Redesigning a minibinder against a RidA family protein

The target is a RidA family protein from Alphaproteobacteria.

Target sequence: MLKSITASDILAPFSAYSHGVVVPENSRLLFCSGQLGIAPDGMVPEGCAAQARLCFANIEAVLREAGMSLSNIVRINAFVTAREHLAPYMDVRNALFPAPYPASTLMIVSGFSRPEFVVEVEAVAAGPA

Starting binder sequence: MIKTYEFNGKKVKVEVSDDAISDDAVVDKKKGKYLVVAQTKKGKLVVVIFDKDGKIVYRRESN

Predicted starting complex, target first:
Amino acid sequence: MLKSITASDILAPFSAYSHGVVVPENSRLLFCSGQLGIAPDGMVPEGCAAQARLCFANIEAVLREAGMSLSNIVRINAFVTAREHLAPYMDVRNALFPAPYPASTLMIVSGFSRPEFVVEVEAVAAGPA
Amino acid sequence: MIKTYEFNGKKVKVEVSDDAISDDAVVDKKKGKYLVVAQTKKGKLVVVIFDKDGKIVYRRESN
Repeated sequence: MLKSITASDILAPFSAYSHGVVVPENSRLLFCSGQLGIAPDGMVPEGCAAQARLCFANIEAVLREAGMSLSNIVRINAFVTAREHLAPYMDVRNALFPAPYPASTLMIVSGFSRPEFVVEVEAVAAGPA
Repeated sequence: MIKTYEFNGKKVKVEVSDDAISDDAVVDKKKGKYLVVAQTKKGKLVVVIFDKDGKIVYRRESN
């Protein structure tokens, strides 16, 4: 069982994330490559929220190939291209993950391989061996 | 529940397992395809692609 960590002597989490997550001994790990907001047929929807939903849907497809689900995610790294994308991204993430939350990093970056992409998400998942 | 979407003058229906809290749509103007990406109240993700005739050619709902 994953163990969510909150350190009592630093600023408490102010969004849907944990300070850390401890993975049980002898767990198998899945490192998902970063996913962009692109549909299986190459369509890229306009807007960060739609792209973020595709990022997580693509990640879920990868998880399923390993017999895992979104509930196995222990860490999320997310990258957006502008400050205005922070809130729409977080709305998508927060609706997908109940407590205890994954560990999370969210950064603003200058861009991705194509200018229409505004968000990329990568994940680490853990499950029983 | 069933959500109805309209594009290119056609109505298409998508069954989702619970209430949708958001959805987004885009039309691929080169081929007239229509993409729906929905997120449900129970944290499920639904991706559906329709062809120009309103037929579903791809559907995935997360577990």

All structures and effects on binding described here are computational predictions, not measurements.

The first step is Q39→P, in strand 4 of the binder. The glutamine hydrogen-bonds to target R53 and the backbone of V92, and lies against both residues and L96. The replacement is expected to weaken binding, so the starting design remains the running best. The variant cannot be placed reliably on the target. Proline cannot make glutamine's hydrogen bonds and lacks the backbone NH used in strand pairing, so both interface and fold may suffer.

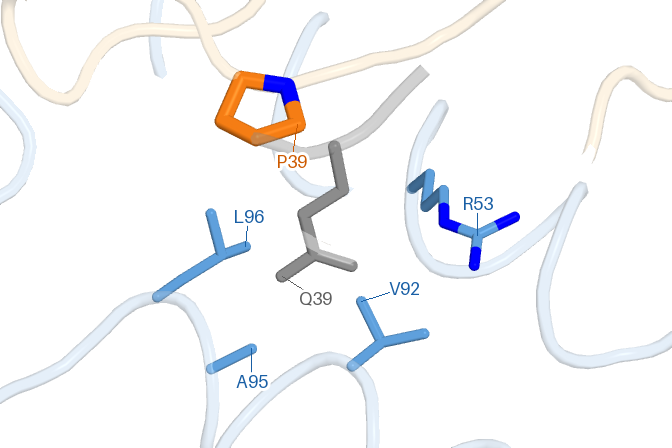
Q39→P near target R53, V92, A95 and L96, with the old side chain gray, the new one orange and target residues blue. In every panel, a dashed line is a polar contact in that particular model; the discussion ignores those that don't recur across predictions.

Step 2 is Y34→L, at a strand 4 position that only grazes target M43. With this replacement, predicted affinity rises, and the variant becomes the running best. Leucine makes equally little contact with the target, so the contacts do not explain the gain.

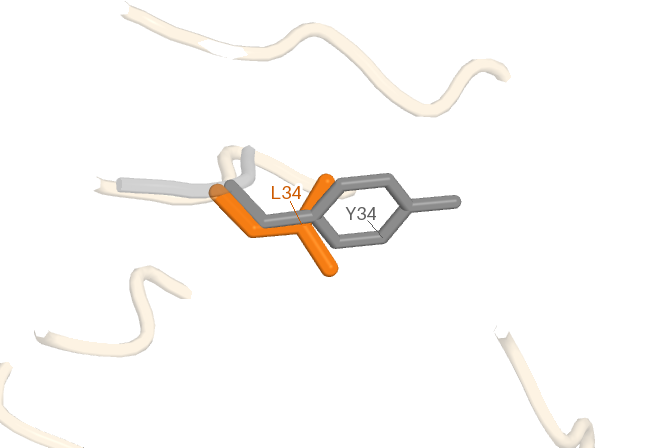
Y34→L, with no target residue close enough to be drawn.

Step 3 combines V26→Y in strand 3 with S62→T and N63→Q in the terminal loop. The valine rests on target P45 and the serine on target E60, while the asparagine brushes target E60 and R64. Together the replacements make the design bind better in the model, and all are kept. Y26 covers target V44 as well as P45, and T62 stays against target E60. Q63 forms a backbone hydrogen bond with that glutamate and leans on target R64, while binder R60 also settles against the glutamate. The broader aromatic surface and the added hydrogen bond may both help, but this step cannot separate them.

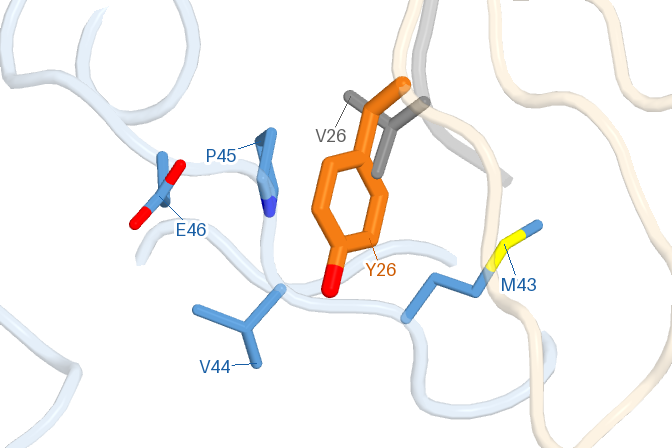
V26→Y beside target M43, V44, P45 and E46.

Step 4 pairs S22→A in strand 3 with K33→R in strand 4. In the running best, the serine hydrogen-bonds to target R53, and the lysine forms a salt bridge with target D41 and lies along M43. The predicted change in binding is an increase, and both replacements carry forward. A22 gives up the hydrogen bond, while R33 keeps both of the lysine's contacts. Binder K31 gains packing against target M43, and binder R60 loses its packing against target E60. Arginine's broad charged group may suit the target aspartate, though neither replacement is tested alone.

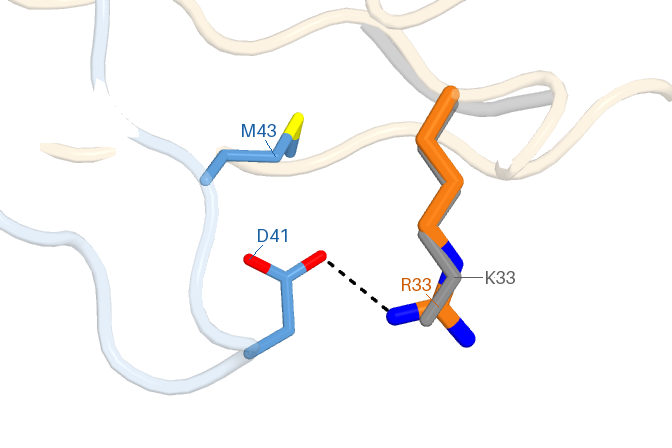
K33→R beside target D41 and M43.

Step 5 is A38→I in strand 4, where the alanine has only a glancing contact with target R53. As far as predicted binding goes, the replacement is beneficial, and it joins the running best. Isoleucine makes no lasting contact with the target, and binder Q39 stops packing against target R53. The benefit may be indirect, since β-branched residues favor strands and could steady the binder's sheet.

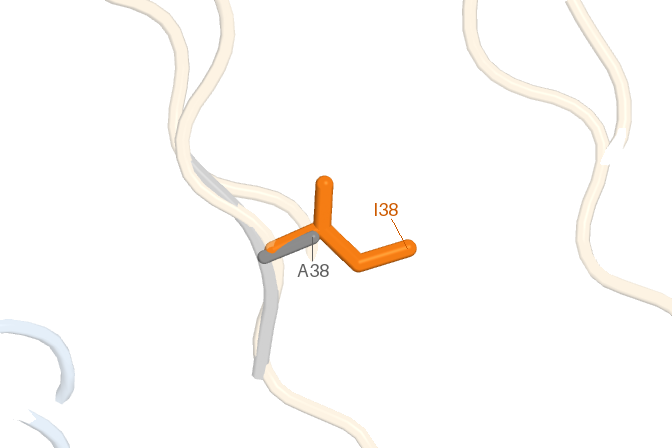
A38→I, with no target residue near enough to show.

Step 6 is R60→L in strand 6. The arginine forms a salt bridge with target E60, hydrogen-bonds to the backbone of A57 and touches A61, but also sits near the like charge of target R64. The model reports greatly impaired binding, and the replacement is dropped. Leucine rests on target A57 and A61 without either polar bond. Binder Q39 and T62 gain packing on target R53 and L70 respectively, while binder K31 loses its packing on target D41 and M43. The arginine's polar bonds appear to be worth more than relief from the nearby positive charge.

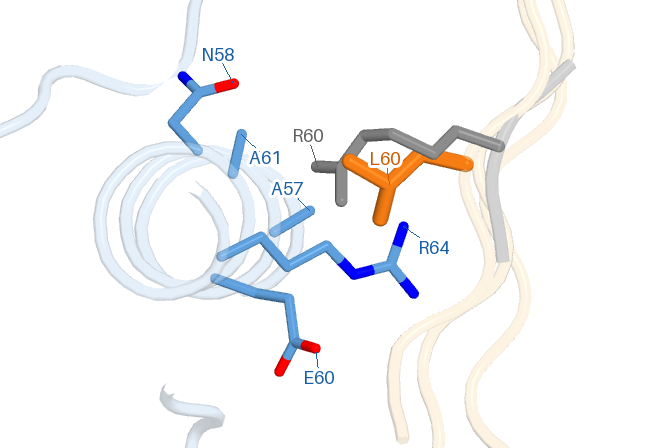
R60→L among target A57, N58, E60, A61 and R64.

Step 7 combines K31→R in a loop with I49→V in strand 5. Both original residues lie against target D41 and M43, and the lysine also hydrogen-bonds to the D41 backbone. The pair is expected to weaken binding greatly and is not kept. R31 retains the hydrogen bond but shifts its packing to target G42, while the shorter V49 reaches only target M43. Either replacement, or both, may loosen the fit around this target loop.

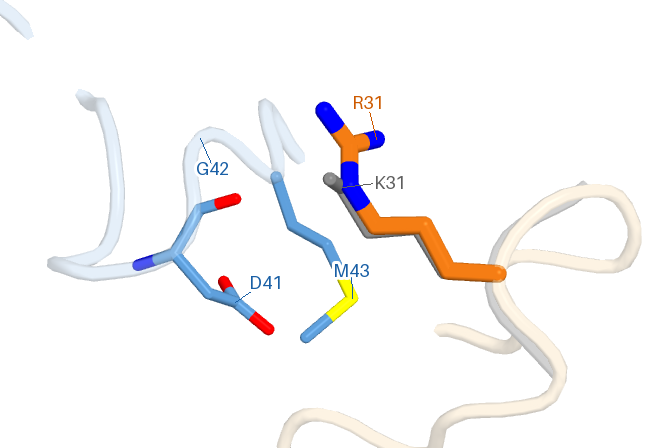
K31→R beside target D41, G42 and M43.

Step 8 is I21→M in strand 3, where the isoleucine scarcely reaches target A95. Predicted affinity holds about steady through this change, and the running best keeps I21. Methionine does settle against target A95, and binder Q39 regains packing on target R53, but these additions seem to count for little.

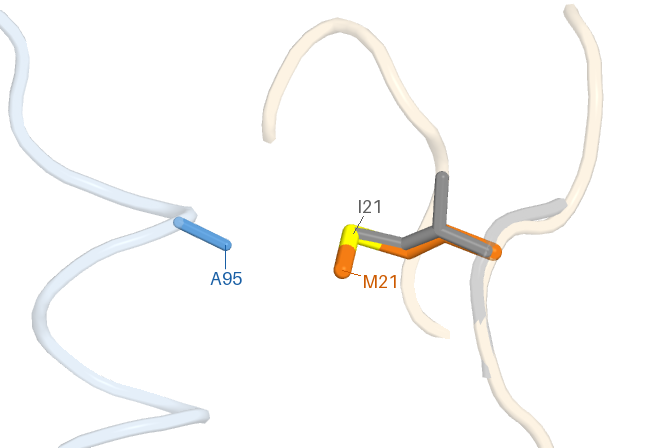
I21→M beside target A95.

Step 9 joins I21→K with G43→I in strand 5. Both original residues skim target A95, and the glycine also skims target L70 and L96. The pair makes the design bind far worse in the model and is discarded. K21 lies against target A95 and I43 against target L96 and P98, while binder Q39 loses its packing on target V92. A branched residue in place of glycine may strain the backbone, although the new charge could also be responsible.

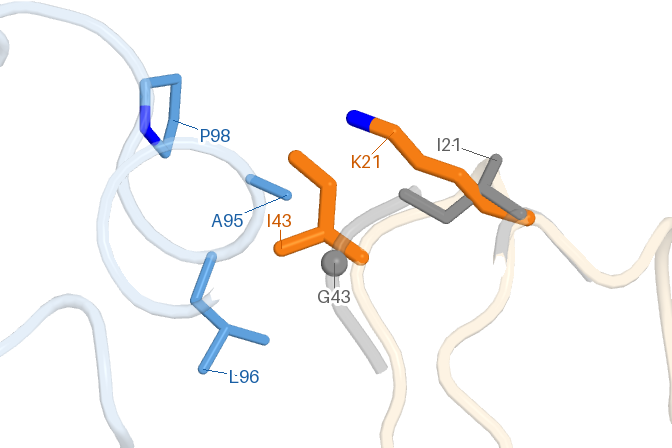
G43→I and I21→K near target A95, L96 and P98.

Step 10 is E61→Q in strand 6, at a residue whose backbone hydrogen-bonds to target R64. The computed change in binding is essentially none, and E61 stays. Glutamine makes the same bond, which plausibly depends little on the side chain's charge.

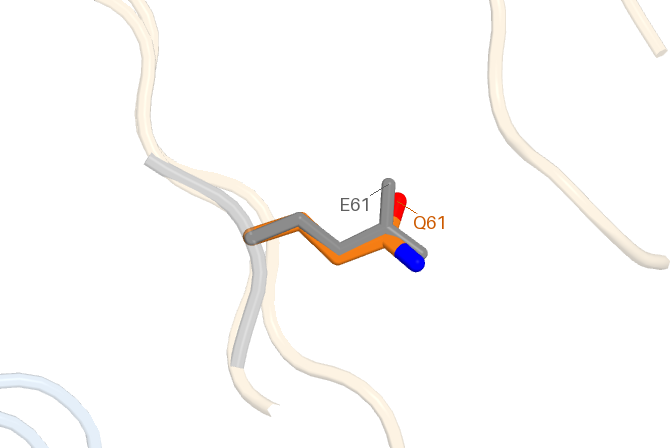
E61→Q, with no target residue within drawing range.

Step 11 combines A22→W with Y58→V in strand 6. The alanine is in marginal contact with target R53, and the tyrosine rests on target P40. For predicted binding the pair is strongly detrimental, and the running best stands. W22 lies against target R53, and V58 still meets target P40. Elsewhere, binder Y26 trades target V44 for A50, and binder D24 and K31 lose packing on target A50 and D41 respectively. Binder L35 reaches target L54, and binder R60 hydrogen-bonds to target N58. Such scattered changes suggest a shifted pose, perhaps from the tryptophan's bulk or the loss of an aromatic ring against proline.

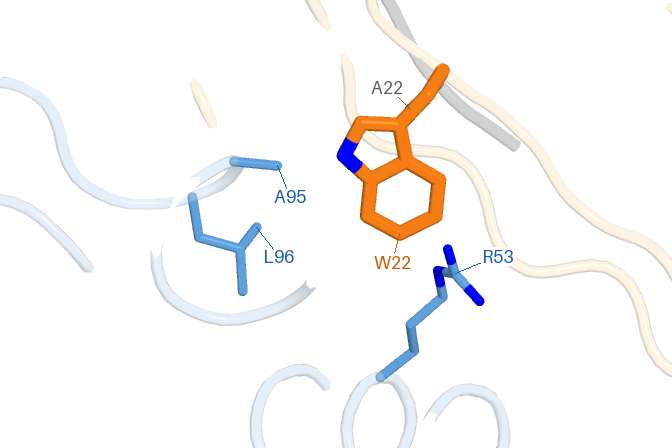
A22→W near target R53, A95 and L96, with the old binder laid onto the new pose.

Step 12 is Q63→H, at the binder's C terminus, where the backbone hydrogen-bonds to target E60. The model returns roughly unaltered binding, so Q63 is retained. Histidine preserves that bond and adds both a hydrogen bond and packing with target R64. Contacts at a chain end, which is probably mobile and exposed to water, may bring little net gain.

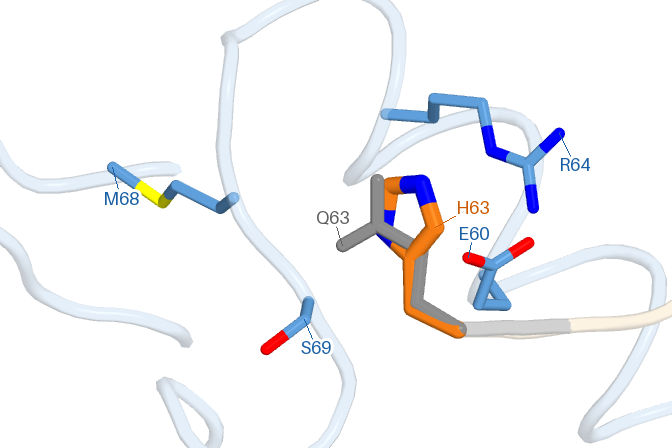
Q63→H near target E60, R64, M68 and S69.

Step 13 is D28→V in strand 3, where the aspartate sits against target M43. The replacement is expected to weaken binding sharply and is set aside. Valine still touches the methionine, but binder Y26 loses target V44, and binder K31 no longer packs against target D41 or M43. Although valine looks a natural partner for methionine, the aspartate may have a second role in positioning the nearby binder lysine.

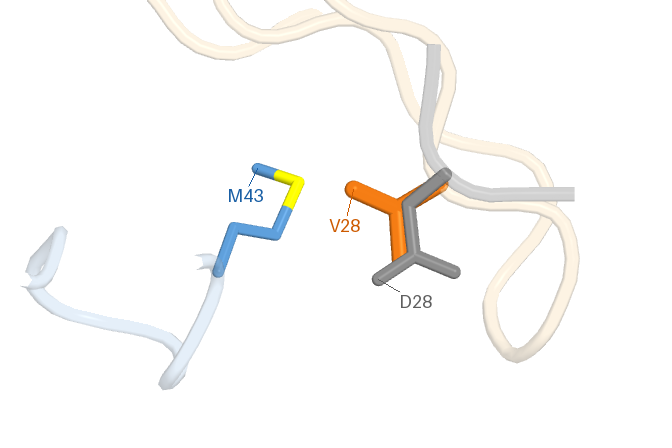
D28→V beside target M43.

Step 14 makes A22→V, L34→N and Q63→R together. The alanine and leucine only brush target R53 and M43 respectively, and the glutamine's backbone bonds to target E60. With these replacements predicted affinity falls steeply, and none is kept. V22 has no stable target contact, and N34 remains marginal. R63 keeps the backbone bond but lies against the like-charged target R64. Binder Q39 regains packing on target R53, while binder K31 loses its packing on target D41 and M43. Charge repulsion and asparagine's poor fit to strands are both possible causes.

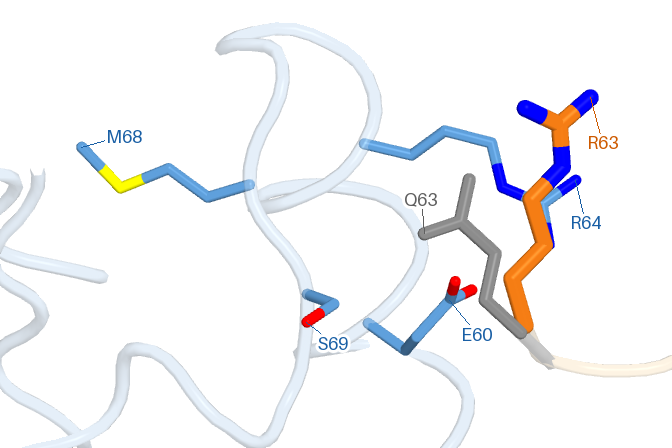
Q63→R near target E60, R64, M68 and S69.

Step 15 is Q39→Y. In the running best, the glutamine hydrogen-bonds to target R53 and the V92 backbone, and rests against V92 and L96. The replacement makes the design bind much worse by prediction, and Q39 remains. Tyrosine bonds instead to the backbone of target A95 and lies on A95 and L96, while binder K31 loses packing on target D41. Taken with the proline result, this suggests that the site favors glutamine's particular reach and its ability to both donate and accept hydrogen bonds.

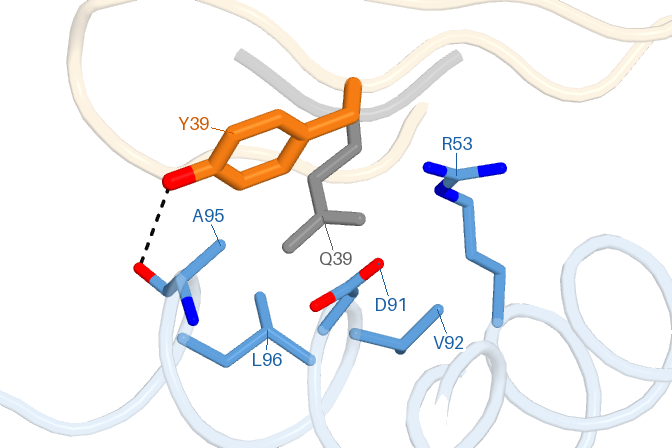
Q39→Y among target R53, D91, V92, A95 and L96.

Step 16 is Y26→V, restoring the starting residue where tyrosine spans target V44 and P45. In terms of modelled binding the reversal is detrimental, so tyrosine stays. Valine reaches only P45. Binder K31 and R33 both lose packing on target M43, and K31 also on target D41, although binder D24 gains a salt bridge with target R53. This isolates one replacement from step 3 and suggests that the ring contributes in its own right, probably by covering more of the target loop.

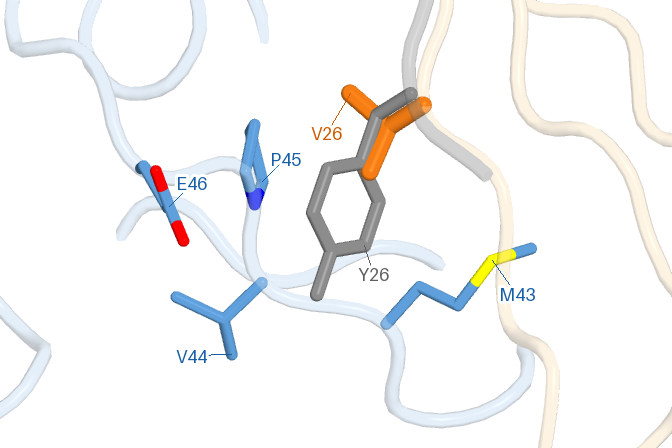
Y26→V beside target M43, V44, P45 and E46.

Step 17 is D28→E, which lengthens the acidic side chain lying against target M43. The predicted change in binding is a decrease, and D28 is retained. Glutamate still touches the methionine but brings its charge near target D41. Binder K31 loses its hydrogen bond and its packing on that target loop. Since valine also fares poorly here, the position seems to need both short length and negative charge.

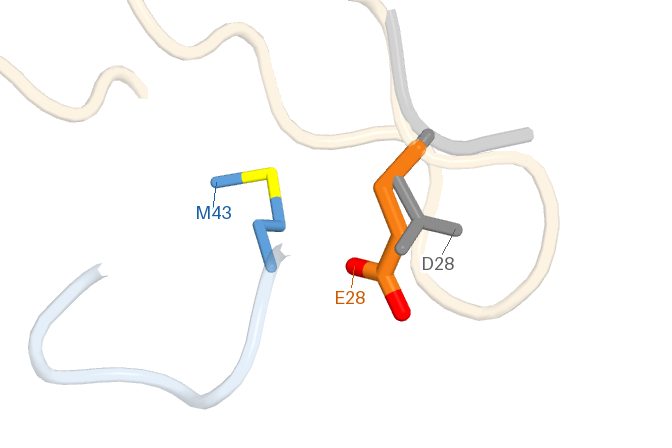
D28→E beside target M43.

Step 18 pairs V37→I in strand 4 with L45→I in strand 5. The valine contacts target R53 and L54, and the leucine contacts target R53, F56, A57 and L96. As far as predicted binding goes, the pair is about neutral, and the running best is unchanged. I37 adds target A50, while I45 loses target A57. Target R53 gains a salt bridge from binder D24 and packing from binder Q39. This patch may tolerate similar aliphatic residues, or the gains and losses may cancel.

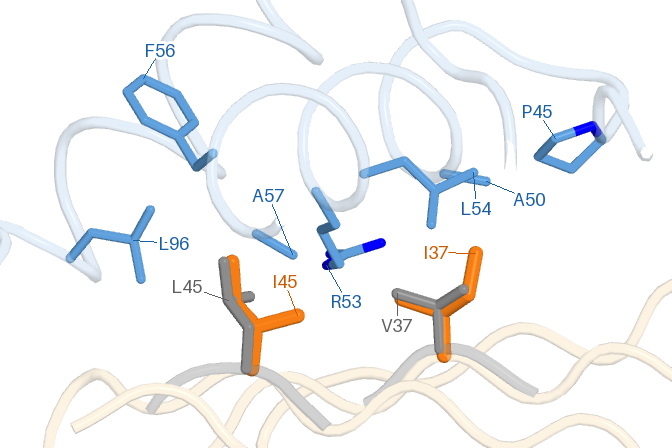
L45→I and V37→I among target P45, A50, R53, L54, F56, A57 and L96.

The best design overall is the one reached in step 5, carrying S22→A, V26→Y, K33→R, Y34→L, A38→I, S62→T and N63→Q. It is predicted to bind far better than the starting design, and its interface is modelled with confidence.

Final binder sequence: MIKTYEFNGKKVKVEVSDDAIADDAYVDKKKGRLLVVIQTKKGKLVVVIFDKDGKIVYRRETQ

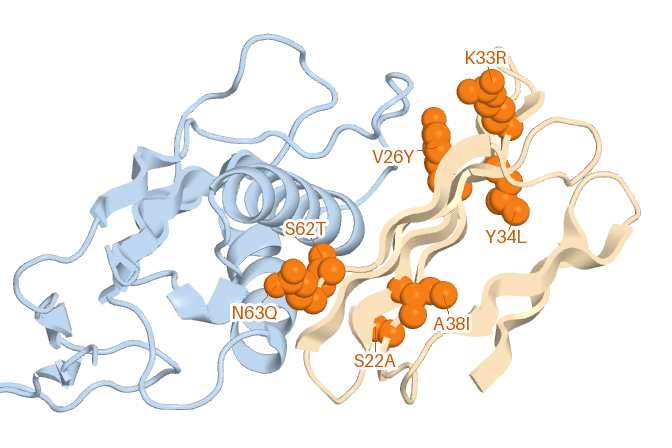
The final complex, with the target pale blue, the binder pale orange and side chains that differ from the start as orange spheres.

Against this target, the predictions favor a sheet that fits closely around the target loop from A39 to P45. On the binder, that means an aromatic ring at 26, a short acid at 28, and K31 and R33 facing target D41. Binder L35 and I49 supply hydrophobic surface for target M43, and binder Y58 covers target P40. Many of the unfavorable variants lose some packing by binder K31, although that pattern does not establish a cause.

Along the target helices, the favored design places aliphatic residues at binder positions 37, 45 and 47, against target R53, L54, F56, A57 and L96. Binder Q39 links target R53 to the V92 backbone, and binder R60 pairs with target E60. Binder positions 61 and 63 bond through their backbones and tolerate some variation, while L34 and I38 improve predicted binding with almost no target contact.

The predictions disfavor trading binder D28, Q39 or R60 for more hydrophobic residues, lengthening the acid at 28 and shrinking the ring at 26. With less certainty, because these replacements come only in combinations, they also argue against bulk at binder positions 22 and 43, smaller residues at 49 and 58, lysine at 21, asparagine at 34 and arginine at 31 or 63.